Reshaping an antibody Fv against a HutD-family protein

The target is a HutD-family protein from Sphingomonadaceae, possibly a single domain of it.

Target sequence: MSVTQIIRAGDCPEVAWKNGGGTTREIAVFPPGASMDDFLWRLSMARVERAGAFSTFAGIDRVLAVLDGVLHLSGPALDVRLGGASAPYAFDGSAAVTGEPVDGPVLDLNAMGRRGACHIVMQRLRAGDVAPSRGAGFLVALEAQQLGNSMLERWDCARMDGPLHVMGPSILVQFVQGV

Starting Fv: VH: QVQLPESGPRLVKPSETLSLTCSVSGESIISEDLIITWIRQHPGKGLEWIGNIFGNLYSVYSPSLKTRLTISIDTSKNQFYLRLNSATAADTAVYYCARLSVNRNTSGGYHRLMDVWGQGTTVTVSS VL: DIVMTQSPLSLPVTPGEPASISCRSSQSLLNSDGNTRLDWYLQKPGQSPQLLIYLVSNRASGVPDRFSGSGSGTYFTLKISRVEAEDVGVYYCMQNRIFQLTFGQGTKVEIK

Folding the sequences together gives this model.
Amino acid sequence: MSVTQIIRAGDCPEVAWKNGGGTTREIAVFPPGASMDDFLWRLSMARVERAGAFSTFAGIDRVLAVLDGVLHLSGPALDVRLGGASAPYAFDGSAAVTGEPVDGPVLDLNAMGRRGACHIVMQRLRAGDVAPSRGAGFLVALEAQQLGNSMLERWDCARMDGPLHVMGPSILVQFVQGV
Amino acid sequence: QVQLPESGPRLVKPSETLSLTCSVSGESIISEDLIITWIRQHPGKGLEWIGNIFGNLYSVYSPSLKTRLTISIDTSKNQFYLRLNSATAADTAVYYCARLSVNRNTSGGYHRLMDVWGQGTTVTVSS
Amino acid sequence: DIVMTQSPLSLPVTPGEPASISCRSSQSLLNSDGNTRLDWYLQKPGQSPQLLIYLVSNRASGVPDRFSGSGSGTYFTLKISRVEAEDVGVYYCMQNRIFQLTFGQGTKVEIK
Repeated sequence: MSVTQIIRAGDCPEVAWKNGGGTTREIAVFPPGASMDDFLWRLSMARVERAGAFSTFAGIDRVLAVLDGVLHLSGPALDVRLGGASAPYAFDGSAAVTGEPVDGPVLDLNAMGRRGACHIVMQRLRAGDVAPSRGAGFLVALEAQQLGNSMLERWDCARMDGPLHVMGPSILVQFVQGV
Repeated sequence: QVQLPESGPRLVKPSETLSLTCSVSGESIISEDLIITWIRQHPGKGLEWIGNIFGNLYSVYSPSLKTRLTISIDTSKNQFYLRLNSATAADTAVYYCARLSVNRNTSGGYHRLMDVWGQGTTVTVSS
Repeated sequence: DIVMTQSPLSLPVTPGEPASISCRSSQSLLNSDGNTRLDWYLQKPGQSPQLLIYLVSNRASGVPDRFSGSGSGTYFTLKISRVEAEDVGVYYCMQNRIFQLTFGQGTKVEIK
């Protein structure tokens, strides 16, 4: 089987931000049980309800994809609008970035990786694509879809252990050993 | 039960590569949770962390050694390796490998402990 | 970098007397999970280091209860209520809040 774990979005605890502007769900972290201070890589979903500054992380690369809604990212070095069709957007974790939902709440997918230890691949896929297996890999379902003998609901994730045939719109995330 | 003997040459000439092996017994090194840590101790001095390898996939190195240091694994031999290029007299030390294990037996908290150490191997860098 | 500073660096003791070692970090060791990531190690003469105390105050398996740890934030203390001859060696504090592990300079405990 090319999947070692199904991670149900509803089973991930939602943690409110201090400023009340949204919530975060941790999907996976490495090493297991690592905190925001000592992870090598982390995959999370965030619900952004109001404009707010992102936390900064020295020495961390970030890649963000919007799952639902439109998010305006702005800061001294960047100014972009991202929606559900936008390519995943890479930026330095130490960058000063504000995220603002444009037309209602936004759900986004965040991959963070420690520079030098790993690098991040994030890619949108469609039904019929083959998701390759490299490093620690995840497939995030954008719609309900079959995966082997399991059904993924919208936003559920599969931890990969080999290539997968994608049955619906999805995002592939890979944390690959760094250079 | 788990043992981590270090081995390698005791004498290394300046500019050559310092190479050490950490042999693991009593535990498989394929586990994602296994973290091997290399620590060194200069003569008469304290302990210095030099690097980790995580789950046989990812390595983190001390900034001062990063450009010369490689930590690697051979799963078929259950061994970890340390290579330090361009050795100098300042690299003379006792080298330890240690297991950084995950522990969850205190109030459900996650933490990592260096609970198993090798006996150490002395490396002298001298012409 | 998180710098760890121990005091004193040398601690001559008489058996049966108490001993106290302090450790200061350049940054808070409070982790985002609520734990404070400060450990203590003992290196007896001619031996490898051994874990003594983890997460500030928890004794490792087999460590006698004459050893205790306390502290928070950036300041920590290891106490030995009554020193025994077997307690000689070098004591190190270590932070484990970030992956770049750092140790204090060591405190050499020896019999007067």

The site centres on the target loop from P31 to D38, which presents prolines and a pair of aspartates. Beside it lie the strand residues F30, L40, W41, R114, C118 and Q177, and the loop residues G116 and A117.

Antibody residues are labelled VH or VL and numbered sequentially along each chain; unlabelled residues belong to the target. All structures, and all judgements of whether binding rises, falls or holds, are computed rather than measured. The starting Fv is the first running best.

Variant 1. With VH I35N and VL R37S, the modelled complex seems far more loosely bound. In CDR-L1, VL R37 forms a salt bridge with D38 that serine cannot replace, while VH I35 in CDR-H1 has no consistent contact with the target. The variant cannot be placed reliably. The lost charge is a plausible cause, but the VH substitution could also disturb the antibody itself. Neither is kept.

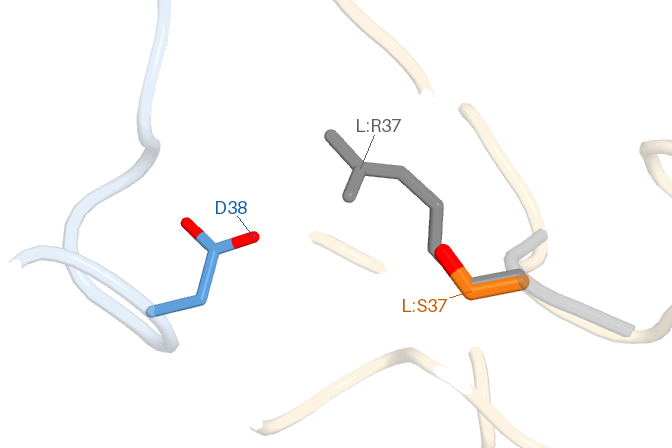
VL R37S beside D38, with the variant overlaid on the earlier pose, the old side chain gray, the new one orange and target residues blue. In every panel, a dashed line is a polar contact in that particular model; the text counts only contacts that most of the models share.

Variant 2. Relative to the running best, VH Y58L is predicted to bind better. This CDR-H2 tyrosine lies against F30, L40, W41, C118 and Q177, and hydrogen-bonds to W41 and the F175 backbone. Leucine gives up those bonds and the W41 contact but keeps the rest, suggesting that nonpolar fit matters more here than the hydroxyl. Nearby, the backbone hydrogen bond to Q177 passes from VH L57 to VH S59. The substitution is carried forward.

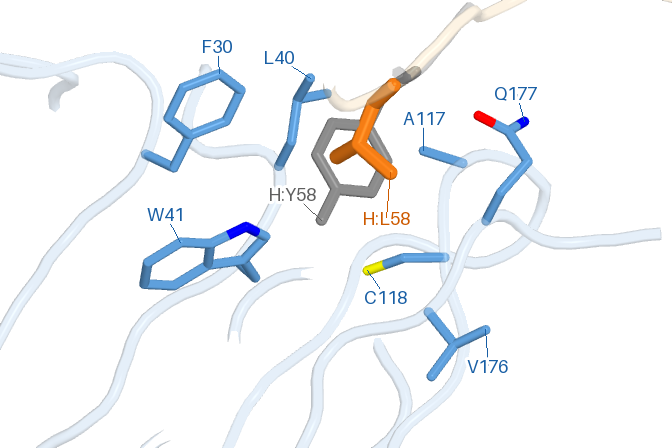
VH Y58L among F30, L40, W41, C118 and Q177.

Variant 3. The VL F99T variant is expected to bind far less strongly. The CDR-L3 phenylalanine rests against L40 and R114, and with threonine no dependable pose emerges. This particular design may rely on the ring's broad surface, though there are no new contacts to check that against. VL F99 stays.

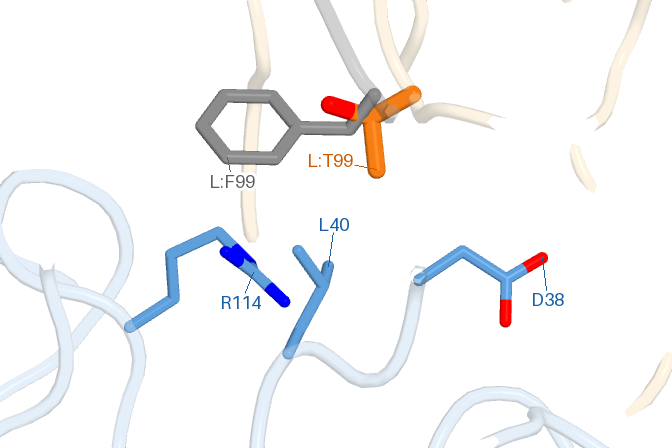
VL F99T near D38, L40 and R114.

Variant 4. Let's talk about VH S59T, which is predicted to hurt binding. The CDR-H2 serine makes a backbone hydrogen bond to Q177, whereas threonine only grazes G116, A117 and Q177. That bond returns to VH L57, and VH N56 replaces VH L57 against F30. The added methyl may shift the loop unfavourably in this setting. Serine is retained.

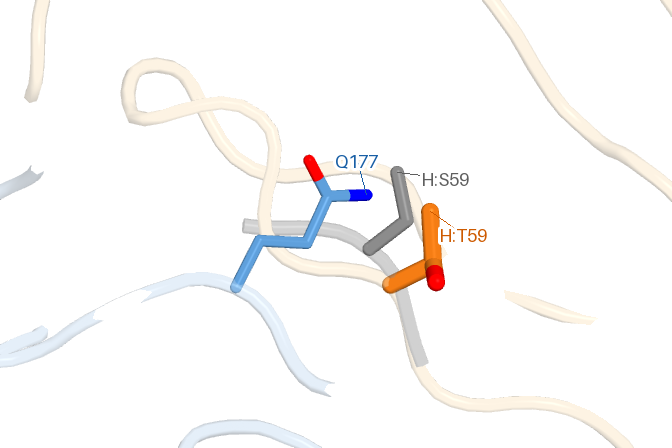
VH S59T beside Q177.

Variant 5. Computed for VH L58P: much weaker binding to the target. Leucine sits against F30, L40, C118 and Q177, but the proline variant has no trustworthy pose. Proline reaches less far and constrains the backbone, so it may both vacate the patch and distort CDR-H2. Leucine remains.

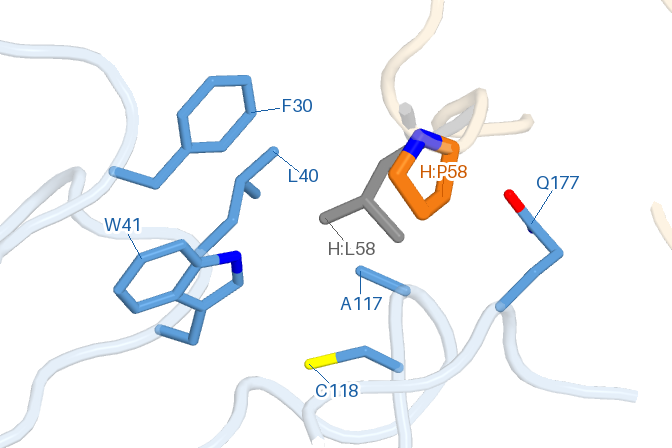
VH L58P, overlaid on the earlier pose, with F30, L40, C118 and Q177.

Variant 6. Predicted binding after VL D33N is better than that of the running best. The CDR-L1 aspartate has no lasting target contact, while asparagine settles against S35. VL N31 trades its hydrogen bond to S35 for packing, and VH Y110 gains contact with P32. Removing a negative charge plausibly eases the approach to a loop carrying D37 and D38. This becomes the running best.

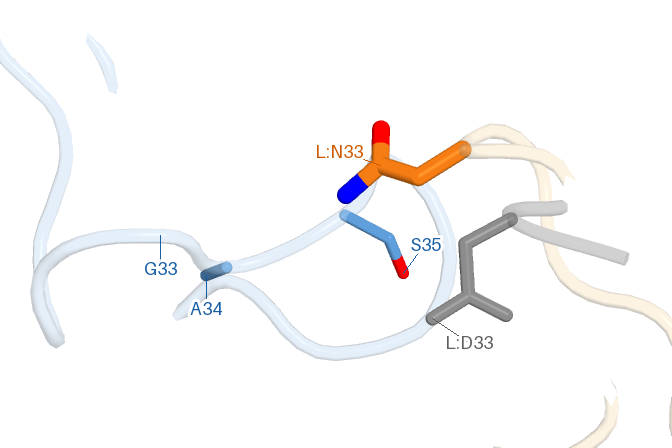
VL D33N beside G33, A34 and S35.

Variant 7. With VL S32F, the modelled complex seems much more loosely bound. The CDR-L1 serine touches M36 and hydrogen-bonds to its backbone. Phenylalanine still touches M36 and keeps the backbone bond to D37, but cannot supply the hydroxyl. VL N31 and VL N33 also lose S35, suggesting that the ring pries the loops apart. It is dropped.

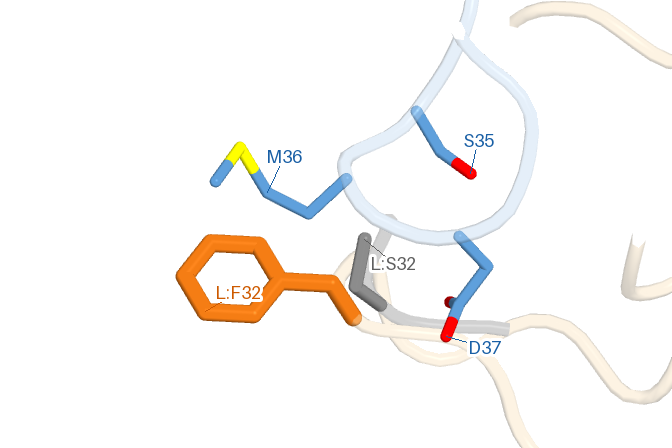
VL S32F against S35, M36 and D37.

Variant 8. Relative to the running best, VH D33Y with VH V102I is predicted to bind better. In CDR-H1, the aspartate only brushes P32, whereas tyrosine lies against it. In CDR-H3, valine makes no regular contact, but the longer isoleucine reaches P31 and P32. VH E32 also gains P32, although VH L58 loses F30. Proline rings suit aromatic and aliphatic partners, which may explain the gain, but the credit cannot be divided. Both are carried forward.

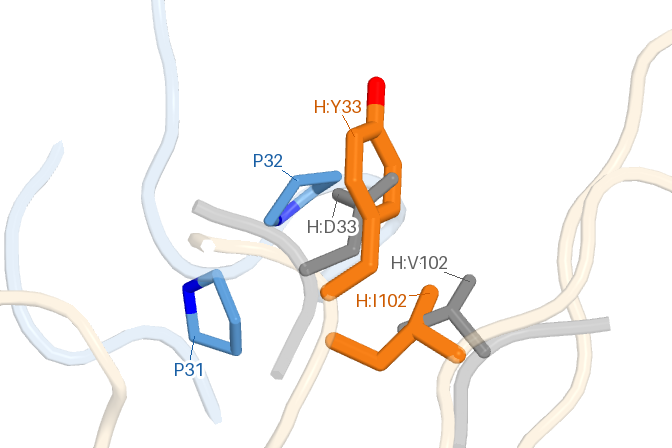
VH D33Y and VH V102I around P31 and P32.

Variant 9. The variant combining VH F54V, VH L58M and VH Y110S is predicted to bind less strongly. In CDR-H2, valine keeps F30 and P31 but loses phenylalanine's contact with L40, while methionine adds F30 and W41 and gives up Q177. In CDR-H3, serine hydrogen-bonds to the G33 backbone but loses tyrosine's contact with P32. Lost aromatic surface may outweigh the additions, though no single substitution can be blamed. None is kept.

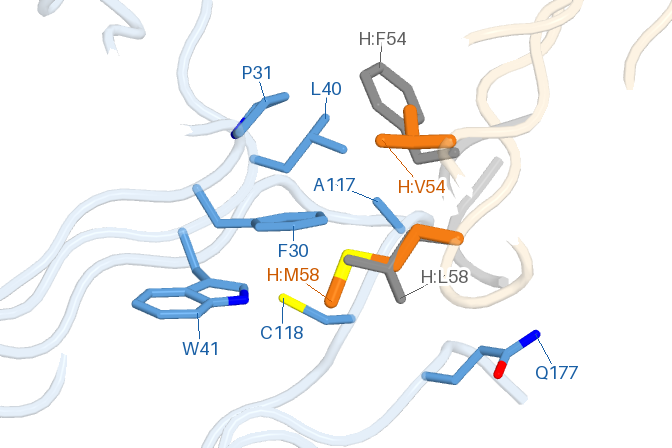
VH F54V and VH L58M with F30, P31, L40, W41, C118 and Q177.

Variant 10. Let's talk about VL N31L, which is expected to hurt binding severely. Asparagine nestles against S35, while leucine merely skims S35 and D37. Its CDR-L1 neighbours suffer too: VL S32 lets go of M36, and VL N33 loses a hydrogen bond to the G33 backbone. The polar amide probably helps organise this loop, and it stays.

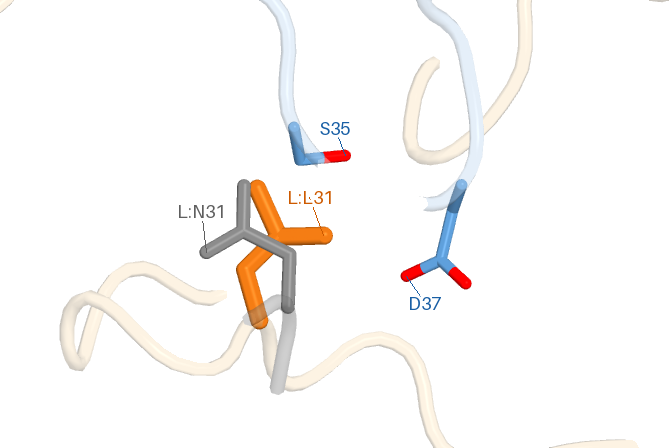
VL N31L near S35 and D37.

Variant 11. Computed for VL F99T, now on a later design: tighter binding to the target. Phenylalanine here touches P31, D38 and R114, and threonine keeps D38 and R114. The same substitution fared very badly in variant 3, but the running best has since acquired VL D33N, VH D33Y and VH V102I. Their added contacts may make the ring dispensable, letting a small polar residue suit these charged neighbours. The contacts alone do not explain the reversal. Threonine is adopted.

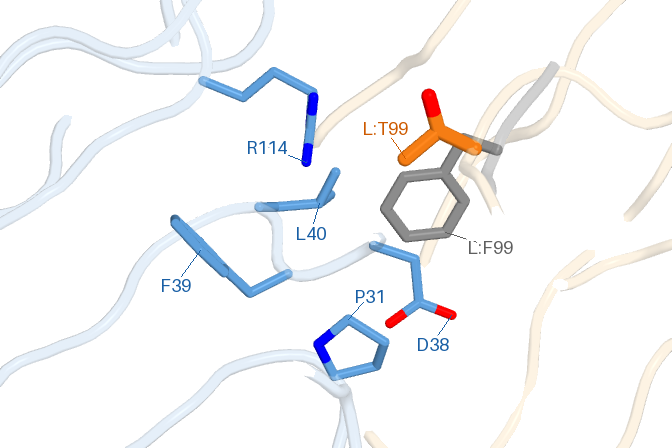
VL F99T with P31, D38, L40 and R114.

Variant 12. Predicted binding after VH F54Y, VH N56G and VL R97K is better than that of the running best. Tyrosine preserves phenylalanine's contacts with F30, P31 and L40, while glycine gives up asparagine's contact with F30. In CDR-L3, lysine stays against D37 but lacks arginine's salt bridge. These contacts do not account for the gain; glycine might relax CDR-H2, but nothing isolates its effect. All three are carried forward.

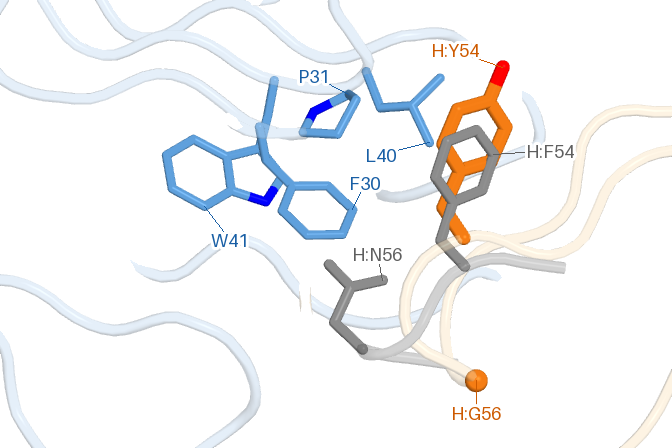
VH F54Y and VH N56G near F30, P31, L40 and W41.

Variant 13. With VH G55A and VH S59T, the modelled complex seems about as tightly bound. Alanine turns glycine's glancing approach to F30 into real contact, while threonine, like serine, only grazes G116 and A117. VH L57 gains contact with Q177 and VH V60 loses L40, so these changes may cancel. Unlike in variant 4, the serine has no bond to Q177 to lose. The running best stands.

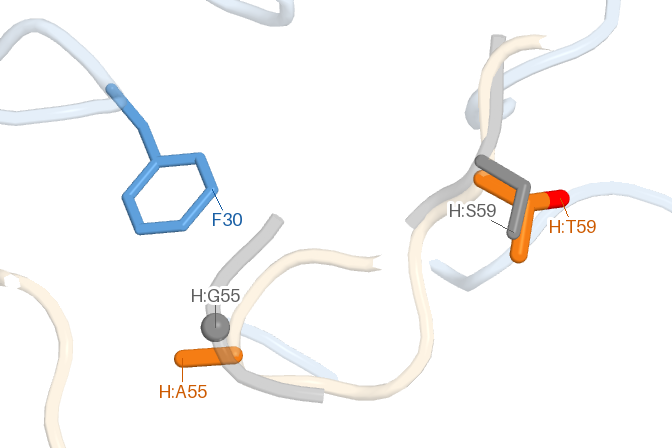
VH G55A and VH S59T, shown with F30.

Variant 14. Relative to the running best, VH G109R is expected to bind about the same. Neither glycine nor arginine at this CDR-H3 position engages the target consistently, so the added charge presumably finds no partner. It is not kept.

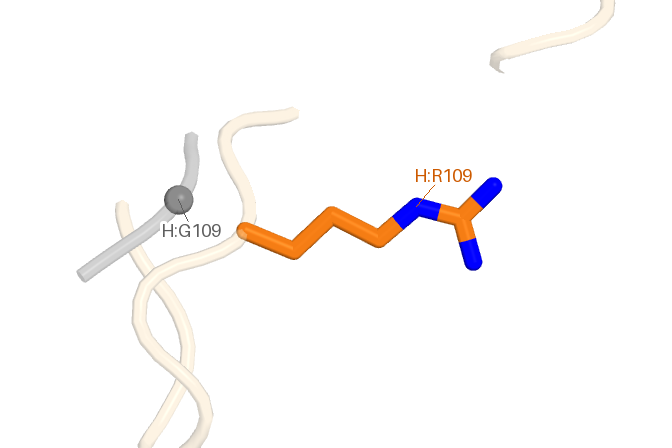
VH G109R, with no target residue close enough to draw.

The overall best is variant 12, which has a confidently modelled interface and is predicted to bind far better than the start. It carries VH D33Y, F54Y, N56G, Y58L and V102I, with VL D33N, R97K and F99T.

Final Fv: VH: QVQLPESGPRLVKPSETLSLTCSVSGESIISEYLIITWIRQHPGKGLEWIGNIYGGLLSVYSPSLKTRLTISIDTSKNQFYLRLNSATAADTAVYYCARLSINRNTSGGYHRLMDVWGQGTTVTVSS VL: DIVMTQSPLSLPVTPGEPASISCRSSQSLLNSNGNTRLDWYLQKPGQSPQLLIYLVSNRASGVPDRFSGSGSGTYFTLKISRVEAEDVGVYYCMQNKITQLTFGQGTKVEIK

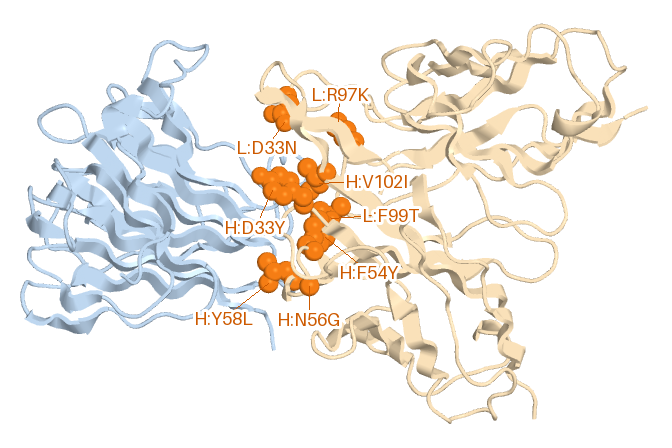
The final complex, with the target pale blue, the binder pale orange and side chains that differ from the start as orange spheres.

What does this target want? Over the F30, L40 and C118 patch, the predictions favor leucine at VH 58 and an aromatic ring at VH 54. Around P31 and P32, they favor broad or nonpolar side chains: VH Y33, VH I102 and VH Y110. Several of these preferences come from combined substitutions and remain tentative.

Along G33 to D37, the predictions favor small, neutral, polar residues: VL N31, VL S32 and VL N33. The aspartates are met by positive charges, with VL R37 and VH R112 forming salt bridges to D38 and VL K97 lying against D37. The predictions argue against proline at VH 58, bulky hydrophobic residues at VL 31 or VL 32, and an acid at VL 33. Threonine at VL 99 is favored only in the later design, so judge that position together with the rest of the interface.